# Side-chain changes in a minibinder against an Rrf2 family regulator

The binder covers a mostly helical surface of an Rrf2 family transcriptional regulator from Chloroflexota. This surface joins the N-terminal tail and the start of the first helix to a second helical patch, and it displays both aromatic and positively charged side chains. The target sequence may represent a single domain of the protein.

Target sequence: MMKLTRGADYGILGILYLAMQPFEKVTLLHEIAESQDIPESYLAKIFQDLSKEGLVRSRRGAKGGFGLARPASEITLRQVIEALQGPISLNRCLDIREVCPHLETCAVASVLRKAQAQLLETLDAATLDVLARESLALQEGKGETA

Starting binder, 74 residues: SSARVEEVRRQIEEVMERYPEYFAEFRELMRSGAYRNDEELRDVLDSLLMQDYELSDADFRELIRLMDELVRLQ

Modelled complex:
Amino acid sequence: MMKLTRGADYGILGILYLAMQPFEKVTLLHEIAESQDIPESYLAKIFQDLSKEGLVRSRRGAKGGFGLARPASEITLRQVIEALQGPISLNRCLDIREVCPHLETCAVASVLRKAQAQLLETLDAATLDVLARESLALQEGKGETA
Amino acid sequence: SSARVEEVRRQIEEVMERYPEYFAEFRELMRSGAYRNDEELRDVLDSLLMQDYELSDADFRELIRLMDELVRLQ
């Protein structure tokens, strides 16, 4: 599916917030929810999904705390999106879960495969450390222009 | 109180009426009582709302606030 779901949007906001924190910080779900204006119960369910995919990790002995499971430079936007809503595809014929009877003979499918490859390459290049740094820079630039 | 619970339920219904086709199956679930408890019903609603952006952000947040209040009252 090409559109980000509400759950995926919330998950991206949440994990990006973690990437903007010191790596060793245990960040409470409540802090993330308040900072990003996300209903906490939804964030909890979303972070369970991210944890199952090895992107975030709860701290043992800490109540409601999370951190990244891997360095932010090793987590891509593609991995986050696919953990939250499944494999990205531009068209039903390109979805690995679908079978298209015209796939081998369809010239349009060839163009869509190329476009999808470029989309995935872009999302694979977008790591959380770069996104976090860019987000912080935008916040600082906004404060300077005020 | 029972009066406040009924008022909150009415307000929930009013939000859902703004999206009648979207909530048709969920409203039938509520009416029929074919669920084990309010927690299960809430999980069904949460899953529905997370899959898309059919509701405006304002209506989404109103519905969530009302559902949270309903749980606290019961």

The binder meets this surface with helix 3, helix 4 and the loop between them. Every structure and binding outcome described here is computed, and none has been tested experimentally. Each variant is made from the incumbent, the best design up to that point, and is compared with it.

## The connecting loop and its flanking helices

D52E lengthens an acidic side chain in the binder's loop, where the aspartate only grazes target R6. Versus the incumbent, the variant is predicted to be the weaker binder, and it is set aside. It cannot be placed reliably on the target, so no contacts are available to explain why so conservative a change is costly.

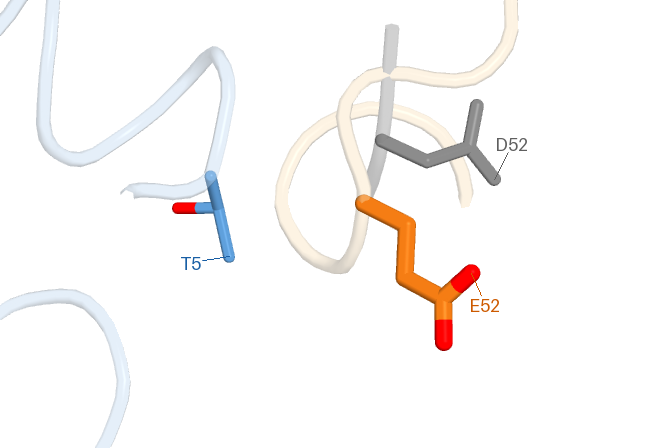
The D52E site is shown near target T5, with the old side chain in gray, the new one in orange and target residues in blue. Only one of the repeated predictions is pictured each time, with dashes for its possible hydrogen bonds; the description keeps to bonds found in a majority of the models.

Q51K/F60I changes one residue in each contacting helix. Binder Q51 lightly brushes target T5, while F60 rests against target R6, Y10, P39 and Y42. The prediction here is that the variant binds far worse, and it is dropped. No dependable binding mode emerges. Isoleucine may be unable to cover the patch spanned by the flat ring, although the added positive charge could also contribute.

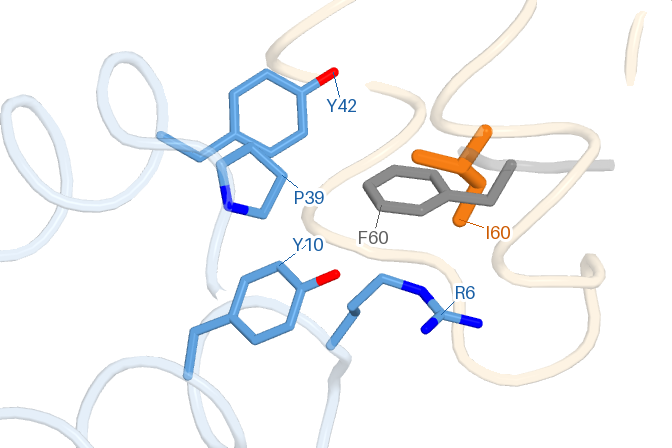
F60I is shown with target R6, Y10, P39 and Y42.

A34E/I64V combines a change at binder A34, a loop residue with no persistent target contact, with a shortening of I64, which lies against target Y42 from helix 4. The computed verdict is improved binding, and the variant becomes the incumbent. E34 also makes no lasting contact, whereas V64 touches both target P39 and Y42. The smaller side chain may fit this spot more comfortably, but neither change is tested alone, so the credit cannot be assigned.

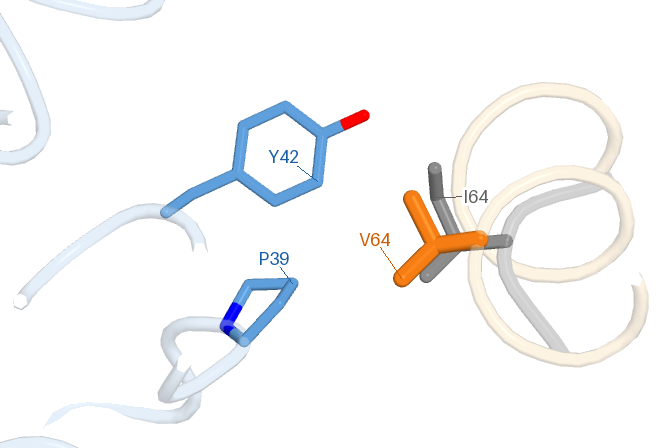
I64V is shown with target P39 and Y42.

S2N/L55M alters binder S2, which sits in helix 1 without steady contact with the target, and loop residue L55, whose backbone hydrogen-bonds to target R6. Placed in the incumbent, the pair shifts predicted binding sharply for the worse and is discarded. The position of the binder becomes uncertain. Methionine has the same backbone groups as leucine, so an indirect effect on loop shape is possible, but the cause is unresolved.

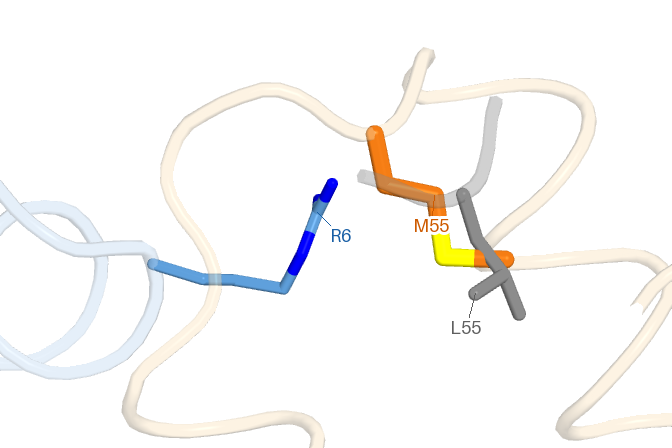
L55M is shown with target R6.

Y53M/M67A replaces the binder's loop tyrosine, which lies against target T5, R6 and D9 and hydrogen-bonds to D9. It also trims M67, a helix 4 residue without sustained target contact. With these changes introduced, the model shows much looser binding, and the incumbent stays. M53 instead touches target M1, K3 and T5, with a backbone hydrogen bond to K3, while A67 remains out of contact. Binder L49 and M50 gain backbone hydrogen bonds, but D46 loses its hold on target Y42 and M50 its packing against target G7. The disturbance therefore reaches into helix 3.

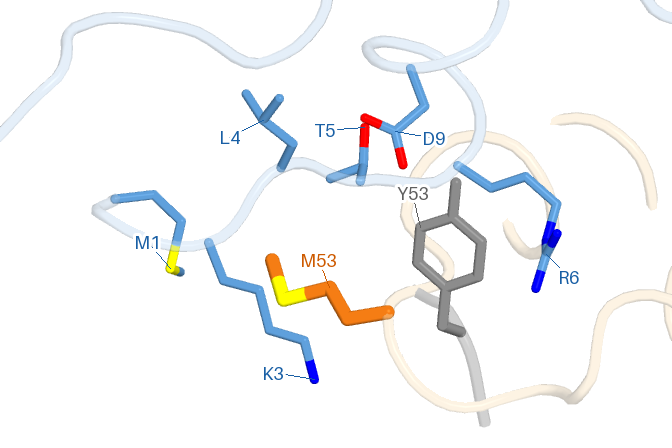
The Y53M change of Y53M/M67A is shown with target M1, K3, L4, T5, R6 and D9.

Y53M alone removes the same ring from target T5, R6 and D9 while retaining binder M67. Relative to the incumbent, it is expected to be a much weaker binder and is not kept. M53 touches target K3 and T5 and forms the backbone bond to K3, and binder D52 gains a salt bridge and a backbone bond to target R6. Y53M is thus enough to produce a large loss without M67A. In this incumbent, the new contacts apparently fail to replace those of the tyrosine.

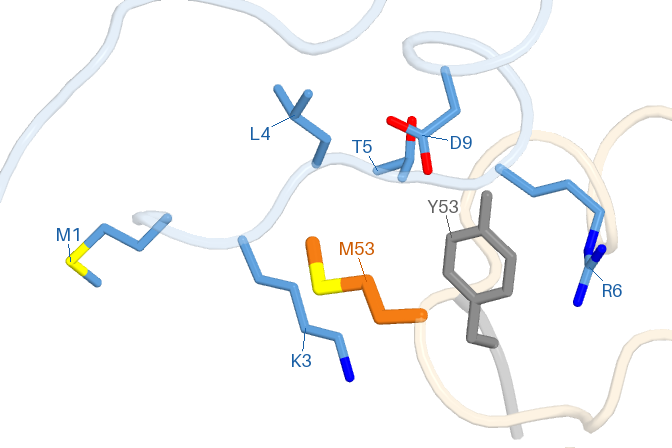
Y53M as a single change is shown with target M1, K3, L4, T5, R6 and D9.

## Helix 3 and the N-terminal tail of the target

D46L makes a charged position in binder helix 3 nonpolar. The aspartate lies against target Y42 and K45, forming a hydrogen bond with the first and a salt bridge with the second. In the prediction, this variant binds the target far better, and it becomes the incumbent. L46 nestles against target S41, Y42 and K45. The tyrosine ring and the hydrocarbon stem of the lysine plausibly suit leucine better than a carboxylate, which is costly to withdraw from water.

The neighboring binder residues adjust as well. R42 now touches target S41, S47 hydrogen-bonds to target K45, and the L49 backbone bonds to target Y42. Binder Y53 gives up its contacts with target R6 and D9.

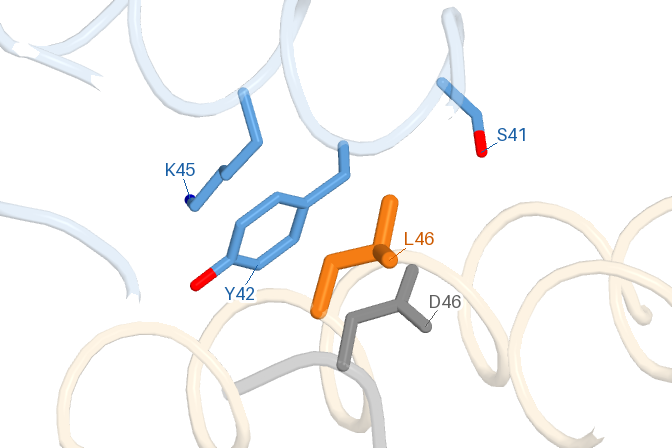
D46L is shown with target S41, Y42 and K45.

Y53E/L55V changes the binder's loop in this new setting. Y53 now lies along target M1, K3, L4 and T5 and hydrogen-bonds to the K3 backbone, while L55 retains its backbone bond to target R6. The computed verdict is essentially unchanged binding, so the incumbent stands. E53 touches target T5 and bonds to K3 through its own backbone, and V55 preserves the link to R6. The tyrosine may matter less once L46 is present, although the different replacement and the accompanying L55V leave that uncertain.

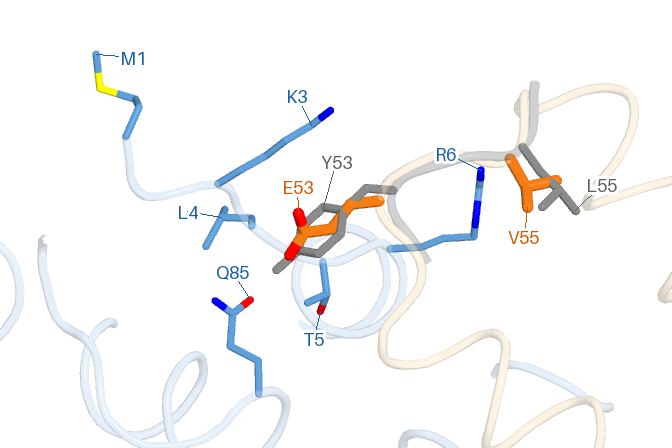
Y53E/L55V is shown with target M1, K3, L4, T5, R6 and Q85.

## Helix 4 beside target R6 and Y10

D57W puts a large aromatic residue in binder helix 4, where the aspartate forms a salt bridge with target R6 and a hydrogen bond with target Y10. Placed in the incumbent, it shifts predicted binding strongly in the unfavorable direction and is not adopted. W57 leans against Y10 but makes neither polar interaction, and binder R61 also loses its hydrogen bond to Y10. The bulky ring probably crowds the site while leaving R6 short of a polar partner.

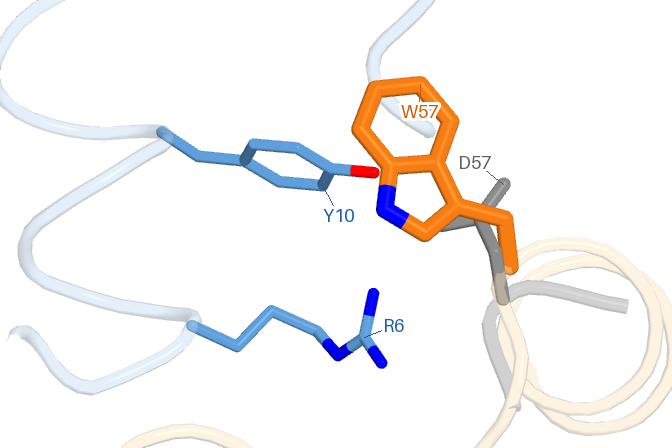
D57W is shown with target R6 and Y10.

D57T replaces the same aspartate, with its links to target R6 and Y10, by a small neutral residue. When it is introduced, modelled binding holds about steady, and the incumbent is retained. T57 hydrogen-bonds to R6, while the bonds to Y10 from binder positions 57 and 61 disappear. Those bonds also vanish with tryptophan, so their loss is unlikely to explain its penalty. Compact size and a polar contact with R6 seem more important than charge.

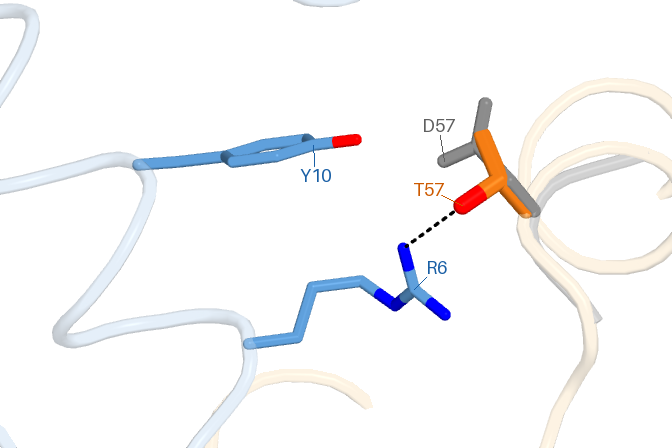
D57T is shown with target R6 and Y10.

## The surface from target R6 to Y42

L46W/M50D changes two nonpolar residues in binder helix 3. L46 contacts target S41, Y42 and K45. M50 lies against target G7, Y42, K45 and I46, with backbone bonds to T5 and G7. Against the incumbent, the variant is probably the weaker binder by prediction, and it is set aside. W46 touches the same residues as leucine. D50 keeps the backbone bonds and adds a hydrogen bond to Y42 and a salt bridge to K45, but it loses packing against G7 and I46 and approaches the like charge of target D49. Binder D43 and S47 lose their links to K45. A carboxylate may be poorly suited to this pocket, though the tryptophan's bulk could share the blame.

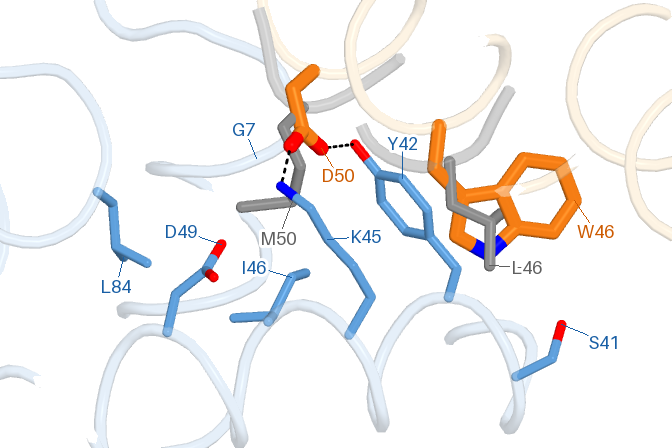
L46W/M50D is shown with target G7, S41, Y42, K45, I46, D49 and L84.

M50F/F60L adds a ring at binder M50, which contacts target G7, Y42, K45 and I46, and removes one at F60, which contacts target R6, Y10, P39 and Y42. The computed result is that the variant binds worse, and it is dropped. F50 packs against the same residues as methionine, but L60 reaches only R6 and Y42. Binder D43 and S47 again release target K45, and L46 loses target S41. Reduced coverage at position 60 and a rigid ring displacing helix 3 are both plausible causes.

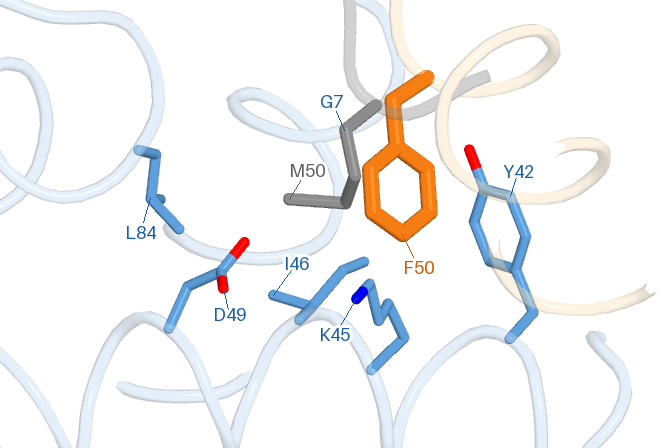
The M50F change of M50F/F60L is shown with target G7, Y42, K45, I46, D49 and L84.

L55K/D57N alters two binder residues that engage target R6: L55 through its backbone, and D57 through a salt bridge, alongside its hydrogen bond to target Y10. The predicted verdict is greatly reduced binding, and the pair is discarded. The model finds no reliable arrangement of the complex. Because threonine is tolerated at position 57, neutralizing the aspartate seems an insufficient explanation. Lysine near the positive R6 is a reasonable suspect, but its effect is not isolated.

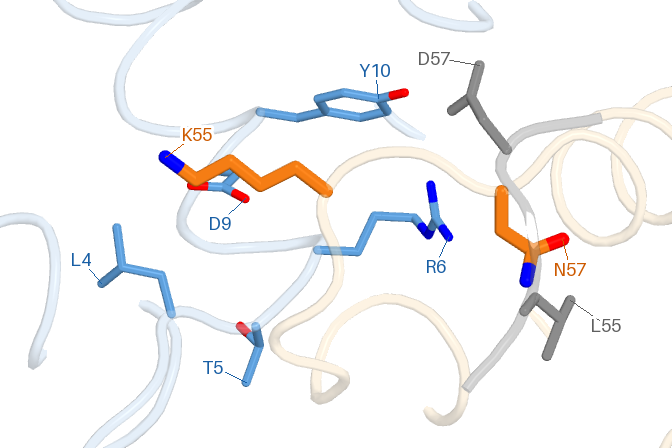
L55K/D57N, laid onto the incumbent's pose, is shown with target L4, T5, R6, D9 and Y10.

Q51T/F60D shortens binder Q51, which now touches target Q85 and hydrogen-bonds to the backbone of target L84. It also replaces the ring spanning target R6, Y10, P39 and Y42. Placed in the incumbent, these changes shift modelled binding unfavorably and are not kept. T51 merely skims target T5. D60 forms a salt bridge with R6 and a hydrogen bond with Y42 but loses Y10 and P39, and binder D52 no longer forms its salt bridge with R6. The new polar bonds apparently do not offset the contacts lost across the two positions.

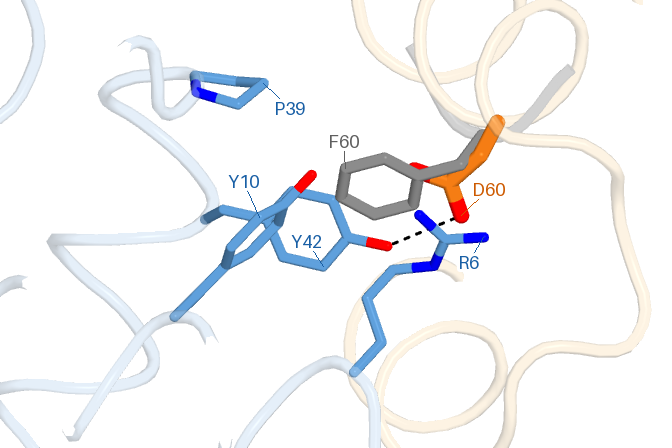
F60D is shown with target R6, Y10, P39 and Y42.

## The rim near target D37 and S41

S56K/D68Q changes binder S56, a loop residue in marginal contact with target R6, and D68, which hydrogen-bonds to target S41 from helix 4. If both are introduced, the expected result is looser binding, so the incumbent stays. K56 remains only a glancing neighbor of R6, and Q68 hardly reaches S41. In helix 3, binder R42 loses target S41, and D43 and S47 lose their links to target K45. These losses may account for the decline, as may the more positive charge facing a basic surface.

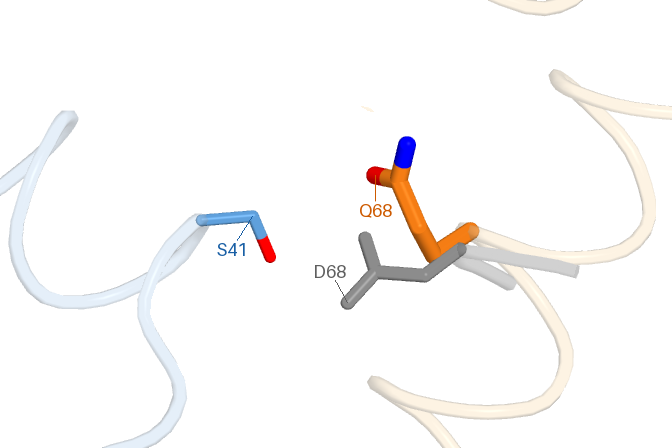
D68Q is shown with target S41.

R61F replaces an arginine in binder helix 4 that hydrogen-bonds to target Y10 and holds target D37 through both a salt bridge and a bond to its backbone. Versus the incumbent, the variant is predicted to be about as good a binder, and it does not replace it. F61 settles against target D37 and P39, while binder D57 loses its bond to Y10 and Y53 its bond to the target K3 backbone. Nonpolar contact appears to compensate for polar bonds that may be worth little at the rim.

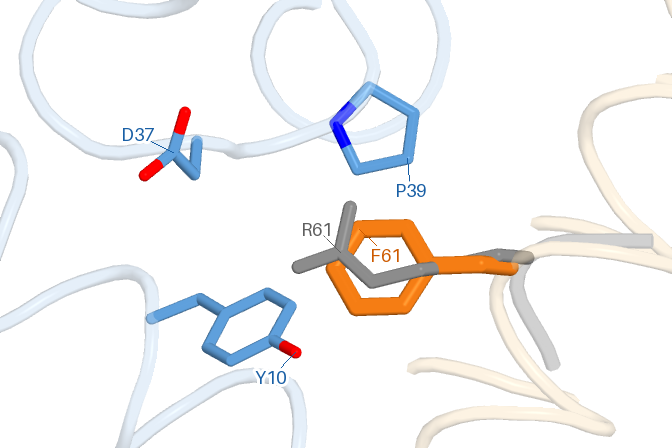
R61F is shown with target Y10, D37 and P39.

## The interface as a whole

The best design carries A34E/D46L/I64V. It is predicted to bind far better than the starting binder, and its interface is modelled with confidence.

Final binder: SSARVEEVRRQIEEVMERYPEYFAEFRELMRSGEYRNDEELRDVLLSLLMQDYELSDADFRELVRLMDELVRLQ

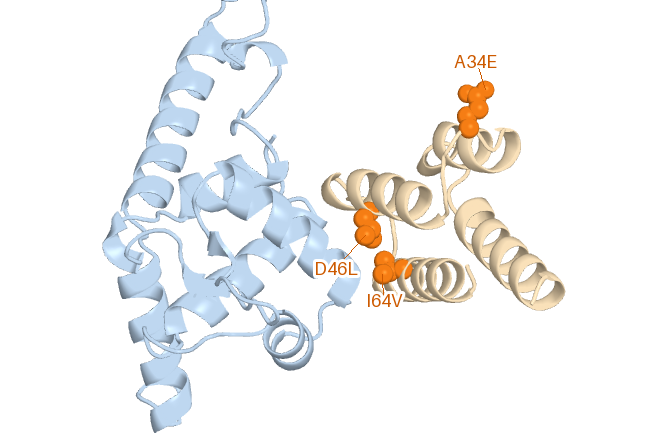
The whole final complex is shown with the target in pale blue, the binder in pale orange and the side chains that differ from the start as orange spheres.

The predictions favor a nonpolar center around target Y42. The clearest evidence is at binder position 46, where leucine is much preferred to aspartate despite the loss of a salt bridge. Methionine at 50 and phenylalanine at 60 cover the adjoining surface, and every variant replacing either fares worse, although always with a second change present. Valine at 64, beside target P39, is favored in combination with A34E.

Around this center, the predictions favor acidic or small polar partners for the target's basic residues: binder D43 and S47 for target K45, and binder D52 with aspartate or threonine at 57 for target R6. Binder Q51 and D68 supply hydrogen bonds at the edges, and position 61 accepts arginine or phenylalanine. The loop is sensitive, and the original Y53 and L55 are the safest choices, though Y53E/L55V is tolerated alongside L46.

The changes to avoid on predicted grounds are tryptophan at 57, glutamate at 52 and, at least before D46L, methionine at 53. With less certainty, the predictions also argue against adding lysines near target R6 and against trading central nonpolar contacts for charged ones.